A leucine on one of hemerythrin's helices offers a greasy foothold amid the lysines and other polar residues of this site. The candidate binder is a helical miniprotein of 70 residues.

Target, hemerythrin: MSLIKWNDSFSVKVAEIDKQHQKLIVMINDLNDAMKQGKGKDVLGKIINGLVEYTATHFKTEENYFKQFNYPQALAHKKEHDAFVQKVSEFKDEFEKGKISLTLEVMKFLSDWLRNHIKGTDKHYSQFFNEHGLK

Starting binder: SRRERRREAREFLQEAIDNIAKLERKLRRKRAALAEDPDSEDDEEDIEFYEYFLDYFRDRRRDLERKLRQ

Structure prediction before any mutation:
Amino acid sequence: MSLIKWNDSFSVKVAEIDKQHQKLIVMINDLNDAMKQGKGKDVLGKIINGLVEYTATHFKTEENYFKQFNYPQALAHKKEHDAFVQKVSEFKDEFEKGKISLTLEVMKFLSDWLRNHIKGTDKHYSQFFNEHGLK
Amino acid sequence: SRRERRREAREFLQEAIDNIAKLERKLRRKRAALAEDPDSEDDEEDIEFYEYFLDYFRDRRRDLERKLRQ
Repeated sequence: MSLIKWNDSFSVKVAEIDKQHQKLIVMINDLNDAMKQGKGKDVLGKIINGLVEYTATHFKTEENYFKQFNYPQALAHKKEHDAFVQKVSEFKDEFEKGKISLTLEVMKFLSDWLRNHIKGTDKHYSQFFNEHGLK
Repeated sequence: SRRERRREAREFLQEAIDNIAKLERKLRRKRAALAEDPDSEDDEEDIEFYEYFLDYFRDRRRDLERKLRQ
């Protein structure tokens, strides 16, 4: 059973970005599956590092479009990206220090953030991007 | 070491027990909130999340109890 299931309510009506969001969901579900299977610190650490790396790539994709099209809410949107990066870095540091009791908090944060950001903040750019020819 | 692995298992067991109690309380409160506002998608999503992790920690508790008996 997946922690997060993709459905049409996640779509931001931009195919490239929807594919990246789907990959983020897969990576979060992979972390959850590895945790439930009792995988060791090395495996969980690799999954977390891959998630951090891909999230940075995904944010760069969005932020490059914000710059290309002069998206009016670009700065406010980037502030949410920066806050996520900071919070995940904090979780990664605590995980490397062996704080196993953070599992529920990490998964709640990732699940809530993904749902709220994609279905809320990201949807604000849907019409703007479509009007500029990005679909 | 076997002693170190058993100490970690007991710590994970206590974590599972504590999280089960927390999740049961959170779930009762969210089910009550949803009954008062049945169209709340946020409450429905929270209930699904809490049910998911309640099942997870209950399974983990069962597995750890079995391992510590061996």

That leucine is target L104, covered at the start by binder L23 from helix 1 and F49, F53 and F57 from helix 2. All structures and binding effects here come from computation, and none has been measured. Each variant mutates the baseline, the best binder so far.

## Variant 1

Q: What does F12M+Y52R+F53Y, spanning both helices, do?

A: Predicted binding is weaker. In the baseline, F12 rests on target I100, Y52 hydrogen-bonds to N32 and K36, and F53 covers M35, L104 and M107. The variant cannot be placed reliably, and no single mutation can be blamed.

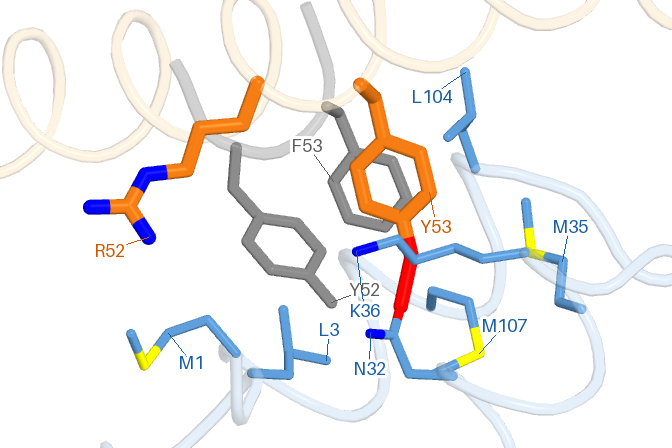
F53Y and Y52R near target N32, M35 and K36, with old side chains gray, new ones orange and target residues blue. Throughout, dashed lines are the polar contacts of just the one model drawn; the discussion ignores those that don't recur across predictions.

## Variant 2

Q: What about F53Y alone?

A: Predicted binding is about the same. The tyrosine keeps target M35 and L104, loses M107 and hydrogen-bonds to N32, apparently an even trade. The baseline stays.

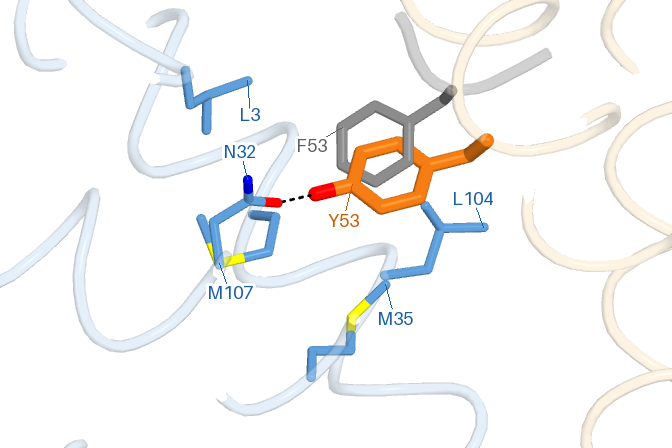
F53Y with target N32, M35, L104 and M107.

## Variant 3

Q: How does E15Q, removing a charge from helix 1, fare?

A: It is predicted to bind more weakly. E15 only grazes target I100 and S101, and the variant's position is uncertain, so contacts do not explain the loss.

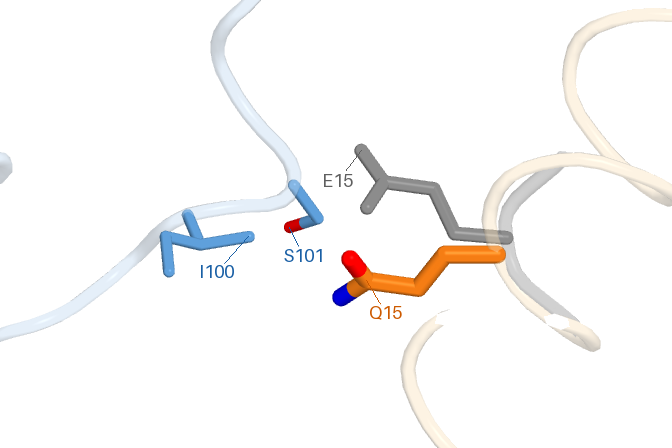
E15Q, overlaid on the baseline pose, near target I100 and S101.

## Variant 4

Q: And E45Q, the same swap on helix 2?

A: Predicted binding weakens. E45 lies against target R115 and forms a salt bridge with K119. Glutamine lacks the charge for that pairing, a possible cause, though no dependable pose emerges.

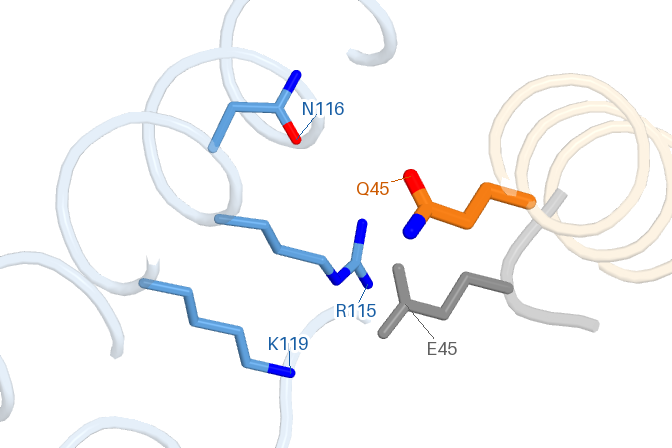
E45Q near target R115 and K119.

## Variant 5

Q: What follows from N19K on helix 1?

A: The variant is predicted to bind more weakly. N19 just brushes target L104. A long, charged lysine may fit poorly there, but the modelled complex is too uncertain to tell.

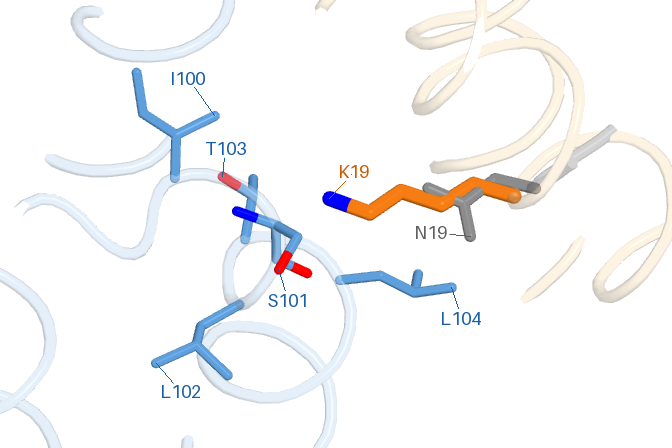
N19K, overlaid on the baseline pose, near target S101 and L104.

## Variant 6

Q: Does F12H, a more polar ring, change things?

A: Predicted binding hardly moves. Histidine gives up phenylalanine's contact with target I100 and finds no lasting replacement, suggesting that this contact contributes little.

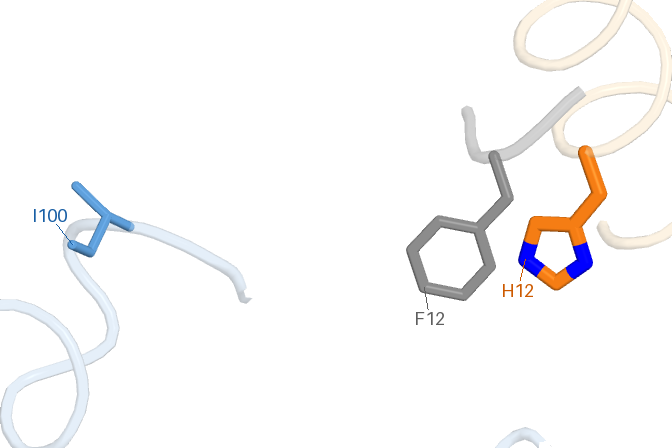
F12H near target I100.

## Variant 7

Q: How does the hydrophobic N19L do?

A: Predicted binding is weaker, with no trustworthy pose. Leucine might seem a natural neighbor for target L104, yet like lysine it falls short of asparagine. Perhaps the position prefers a compact polar group.

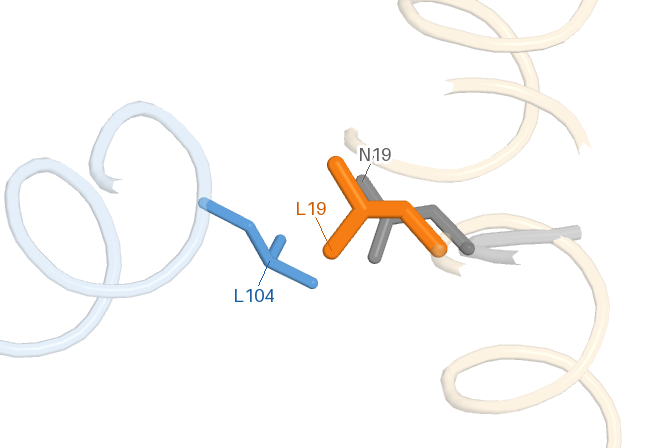
N19L, overlaid on the baseline pose, near target L104.

## Variant 8

Q: What if E45G removes that side chain altogether?

A: It is predicted to bind more weakly, and its placement is unclear. Glycine cannot reach target R115 or K119 as glutamate does, and may also loosen the helix. The starting binder remains the baseline.

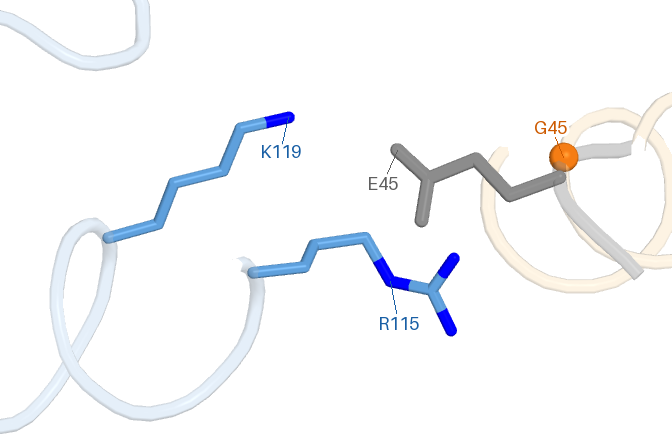
E45G, overlaid on the baseline pose, near target R115 and K119.

## Variant 9

Q: What does K22Y+Y56M+R60L do across the two helices?

A: Predicted binding is much stronger, making this the new baseline. K22 and R60 had no consistent partners; Y22 now lies across target S101, L104 and E105, and L60 meets G38. M56 keeps tyrosine's contact with K36 and adds M35.

Binder N19 also hydrogen-bonds to S101 and settles against L104, while D18 reaches I100. Binder F49 leaves L3 and L104, and E45 pairs with R115 instead of K119. Broader nonpolar coverage and less positive charge plausibly help, but the three mutations share the credit.

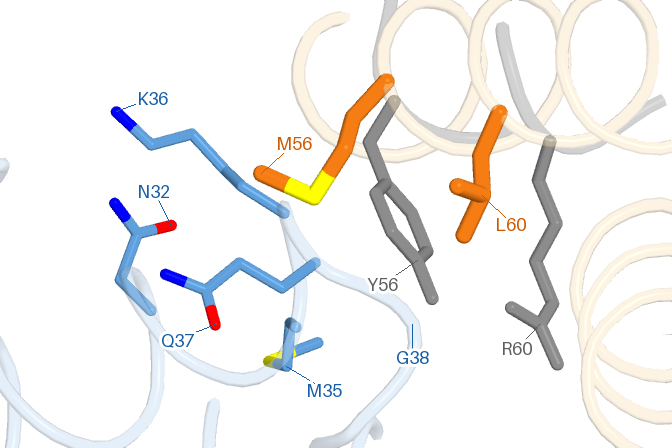
Y56M and R60L with target M35, K36 and G38.

## Variant 10

Q: How does L23I+E45M+Y50F compare?

A: It is predicted to bind far more weakly. The new side chains still touch target L104, R115 and K108, respectively, but the R115 salt bridge disappears. Binder D18, N19 and Y22 each lose some packing, so a disturbed helix 1 may contribute.

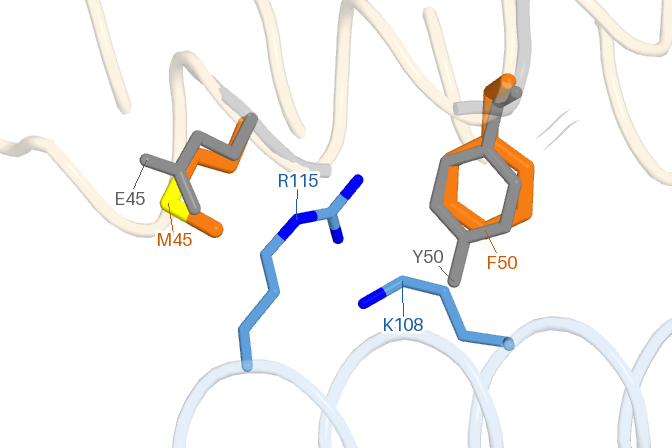
E45M and Y50F with target R115 and K108.

## Variant 11

Q: What happens with Y52S, a much smaller side chain on helix 2?

A: Predicted binding becomes much weaker. Y52 rests on target L3 and hydrogen-bonds to N32; serine loses that bond and scarcely reaches L3. The binder shifts and sheds distant contacts, suggesting that tyrosine helps hold it in position.

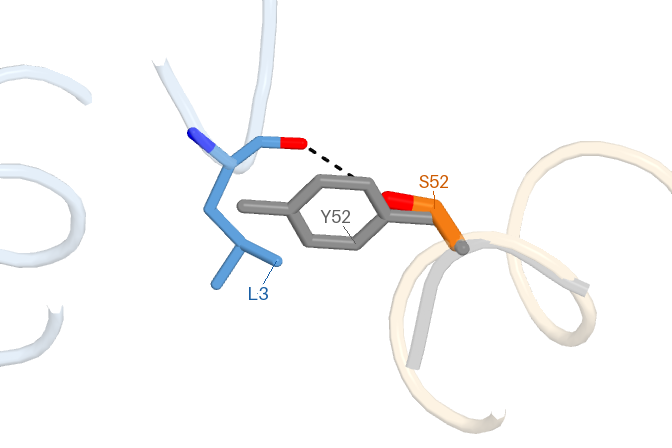
Y52S near target L3, with the old binder overlaid on the new pose.

## Variant 12

Q: What about L23G+F53M+M56D?

A: This variant is predicted to bind much more weakly. G23 nearly loses target L104, and both M53 and D56 lose M35. D56 gains a salt bridge with K36, which seemingly cannot offset the thinner hydrophobic cover.

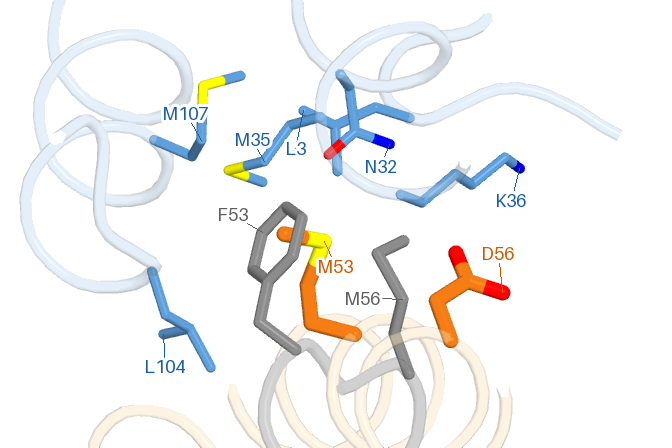
F53M and M56D with target M35, K36, L104 and M107.

## Variant 13

Q: How does the small, polar E45S fare?

A: Predicted binding is essentially unchanged, and the baseline stays. Serine hydrogen-bonds to target R115 while binder D42 takes over the salt bridge. That backup may be why losing this charge is tolerated here, unlike in the starting binder.

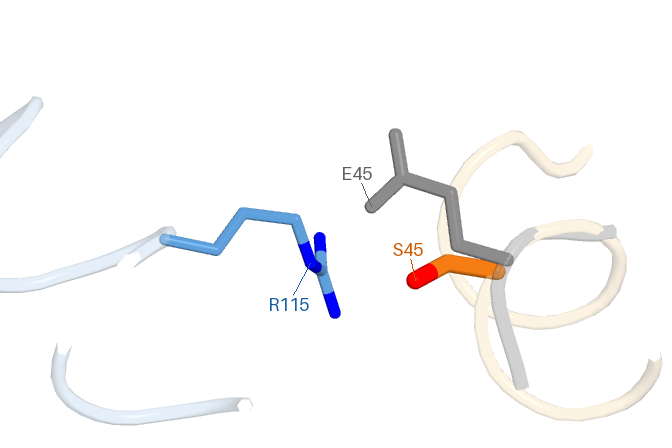
E45S with target R115.

## Variant 14

Q: What does F49Y, one added hydroxyl on helix 2, do?

A: Predicted binding is far weaker. F49 nestles against target M107, K108 and S111. The hydroxyl may be crowded or buried without a partner, although no reliable pose confirms this.

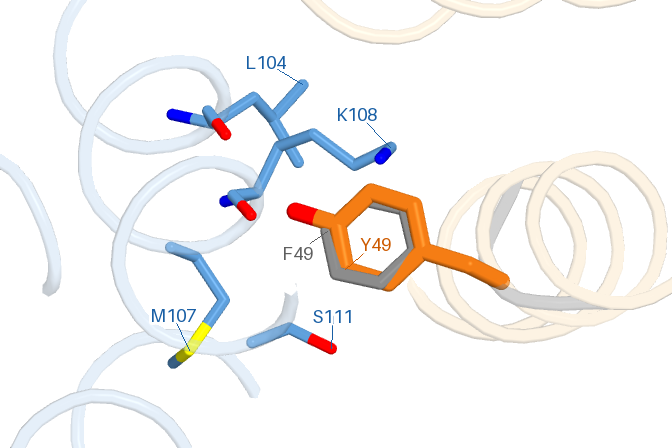
F49Y, overlaid on the baseline pose, near target M107, K108 and S111.

## Variant 15

Q: What about F12M by itself?

A: It is predicted to bind more tightly and becomes the baseline. F12 by now touches target G38 and K39, whereas methionine touches only G38. A flexible chain may suit this loop better, but the contacts alone do not explain the gain.

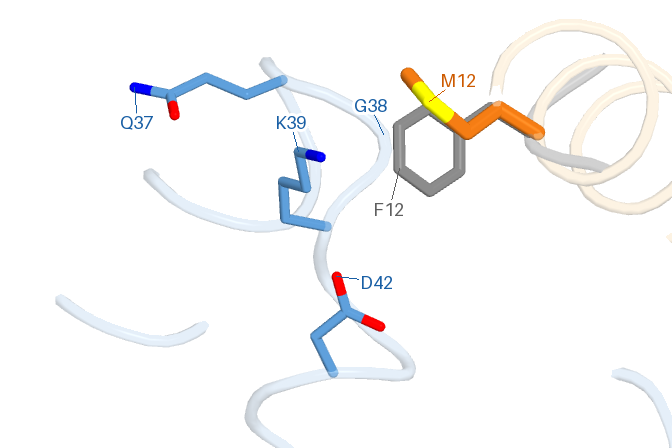
F12M near target G38 and K39.

## Variant 16

Q: How does E11R+D18L+E45R, a shift toward positive charge, fare?

A: Predicted binding stays about level, so the baseline holds. Position 11 remains unengaged, and L18 keeps the contact with target I100. R45 still touches R115, but like charges replace the salt bridge. Either that bridge is dispensable or the other mutations compensate.

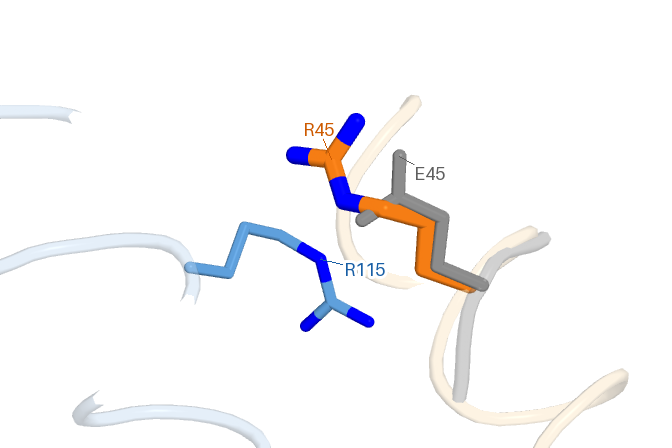
E45R with target R115.

## Variant 17

Q: What comes of E15W+N19T+Y52L?

A: Much weaker binding is predicted, with no credible placement. The mutations remove the side chains that form a salt bridge with target K41 and hydrogen bonds with S101 and N32, respectively. Their individual costs cannot be separated.

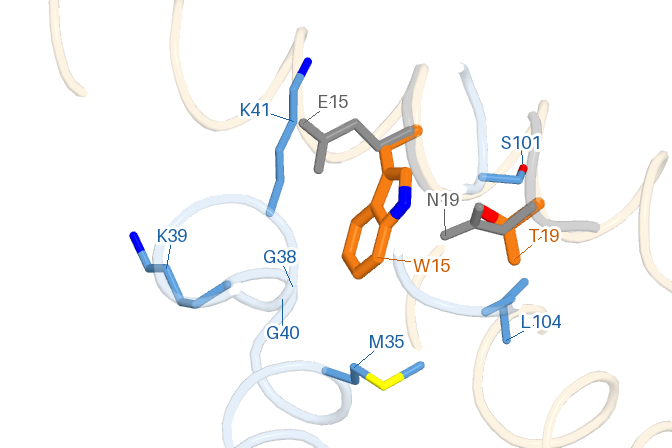
E15W and N19T, overlaid on the baseline pose, near target K41, S101 and L104.

## Variant 18

Q: And E45M+F49Y+Y52W, all on helix 2?

A: It is predicted to bind far more weakly, and its pose is doubtful. The baseline's links to target R115, M107 and N32 are all at risk. F49Y was costly alone and could account for the loss.

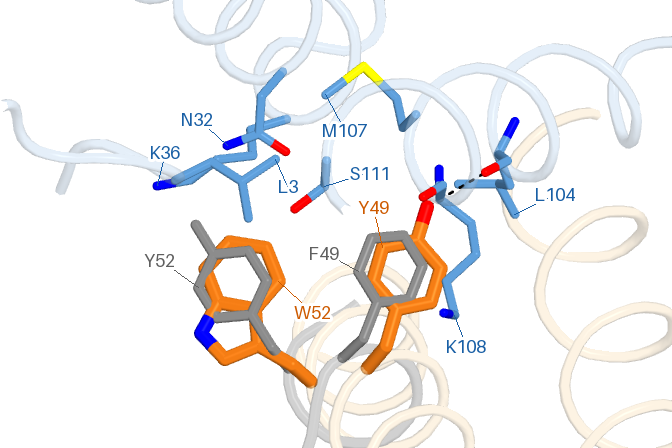
F49Y and Y52W near target L3, N32, M107 and K108.

## What the target wants

The best design carries F12M+K22Y+Y56M+R60L. It has a confidently modelled interface and is predicted to bind much more tightly than the start.

Final binder: SRRERRREAREMLQEAIDNIAYLERKLRRKRAALAEDPDSEDDEEDIEFYEYFLDMFRDLRRDLERKLRQ

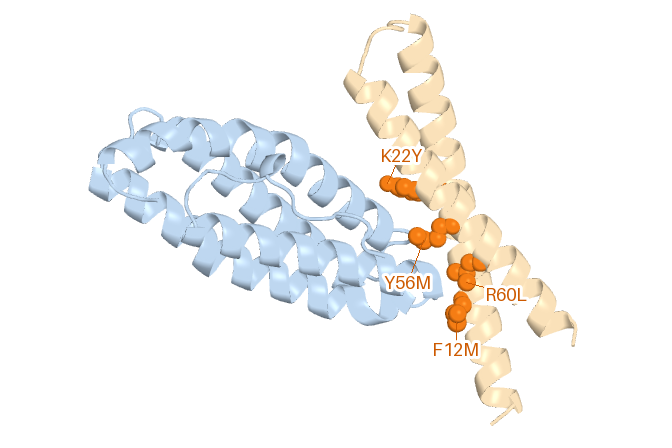
The final complex, target pale blue and binder pale orange, with mutated side chains as orange spheres.

The predictions favor broad hydrophobic cover over target M35, L104 and M107, supplied by binder Y22, L23, F49, F53, M56 and F57. Position 49 prefers phenylalanine to tyrosine, while 53 accepted either in the starting binder. Methionine is favored at 12. L60 arrived with Y22 and M56, but has no clear contact in the final model.

Around this core, the predictions favor tyrosine at 52 reaching target N32, asparagine at 19 beside S101, and glutamate at 15 near K41. Position 45 is more forgiving, accepting serine when binder D42 pairs with R115. They argue against a hydroxyl at 49, shrinking 52 to serine, lysine or leucine at 19, and trading away core packing for a salt bridge.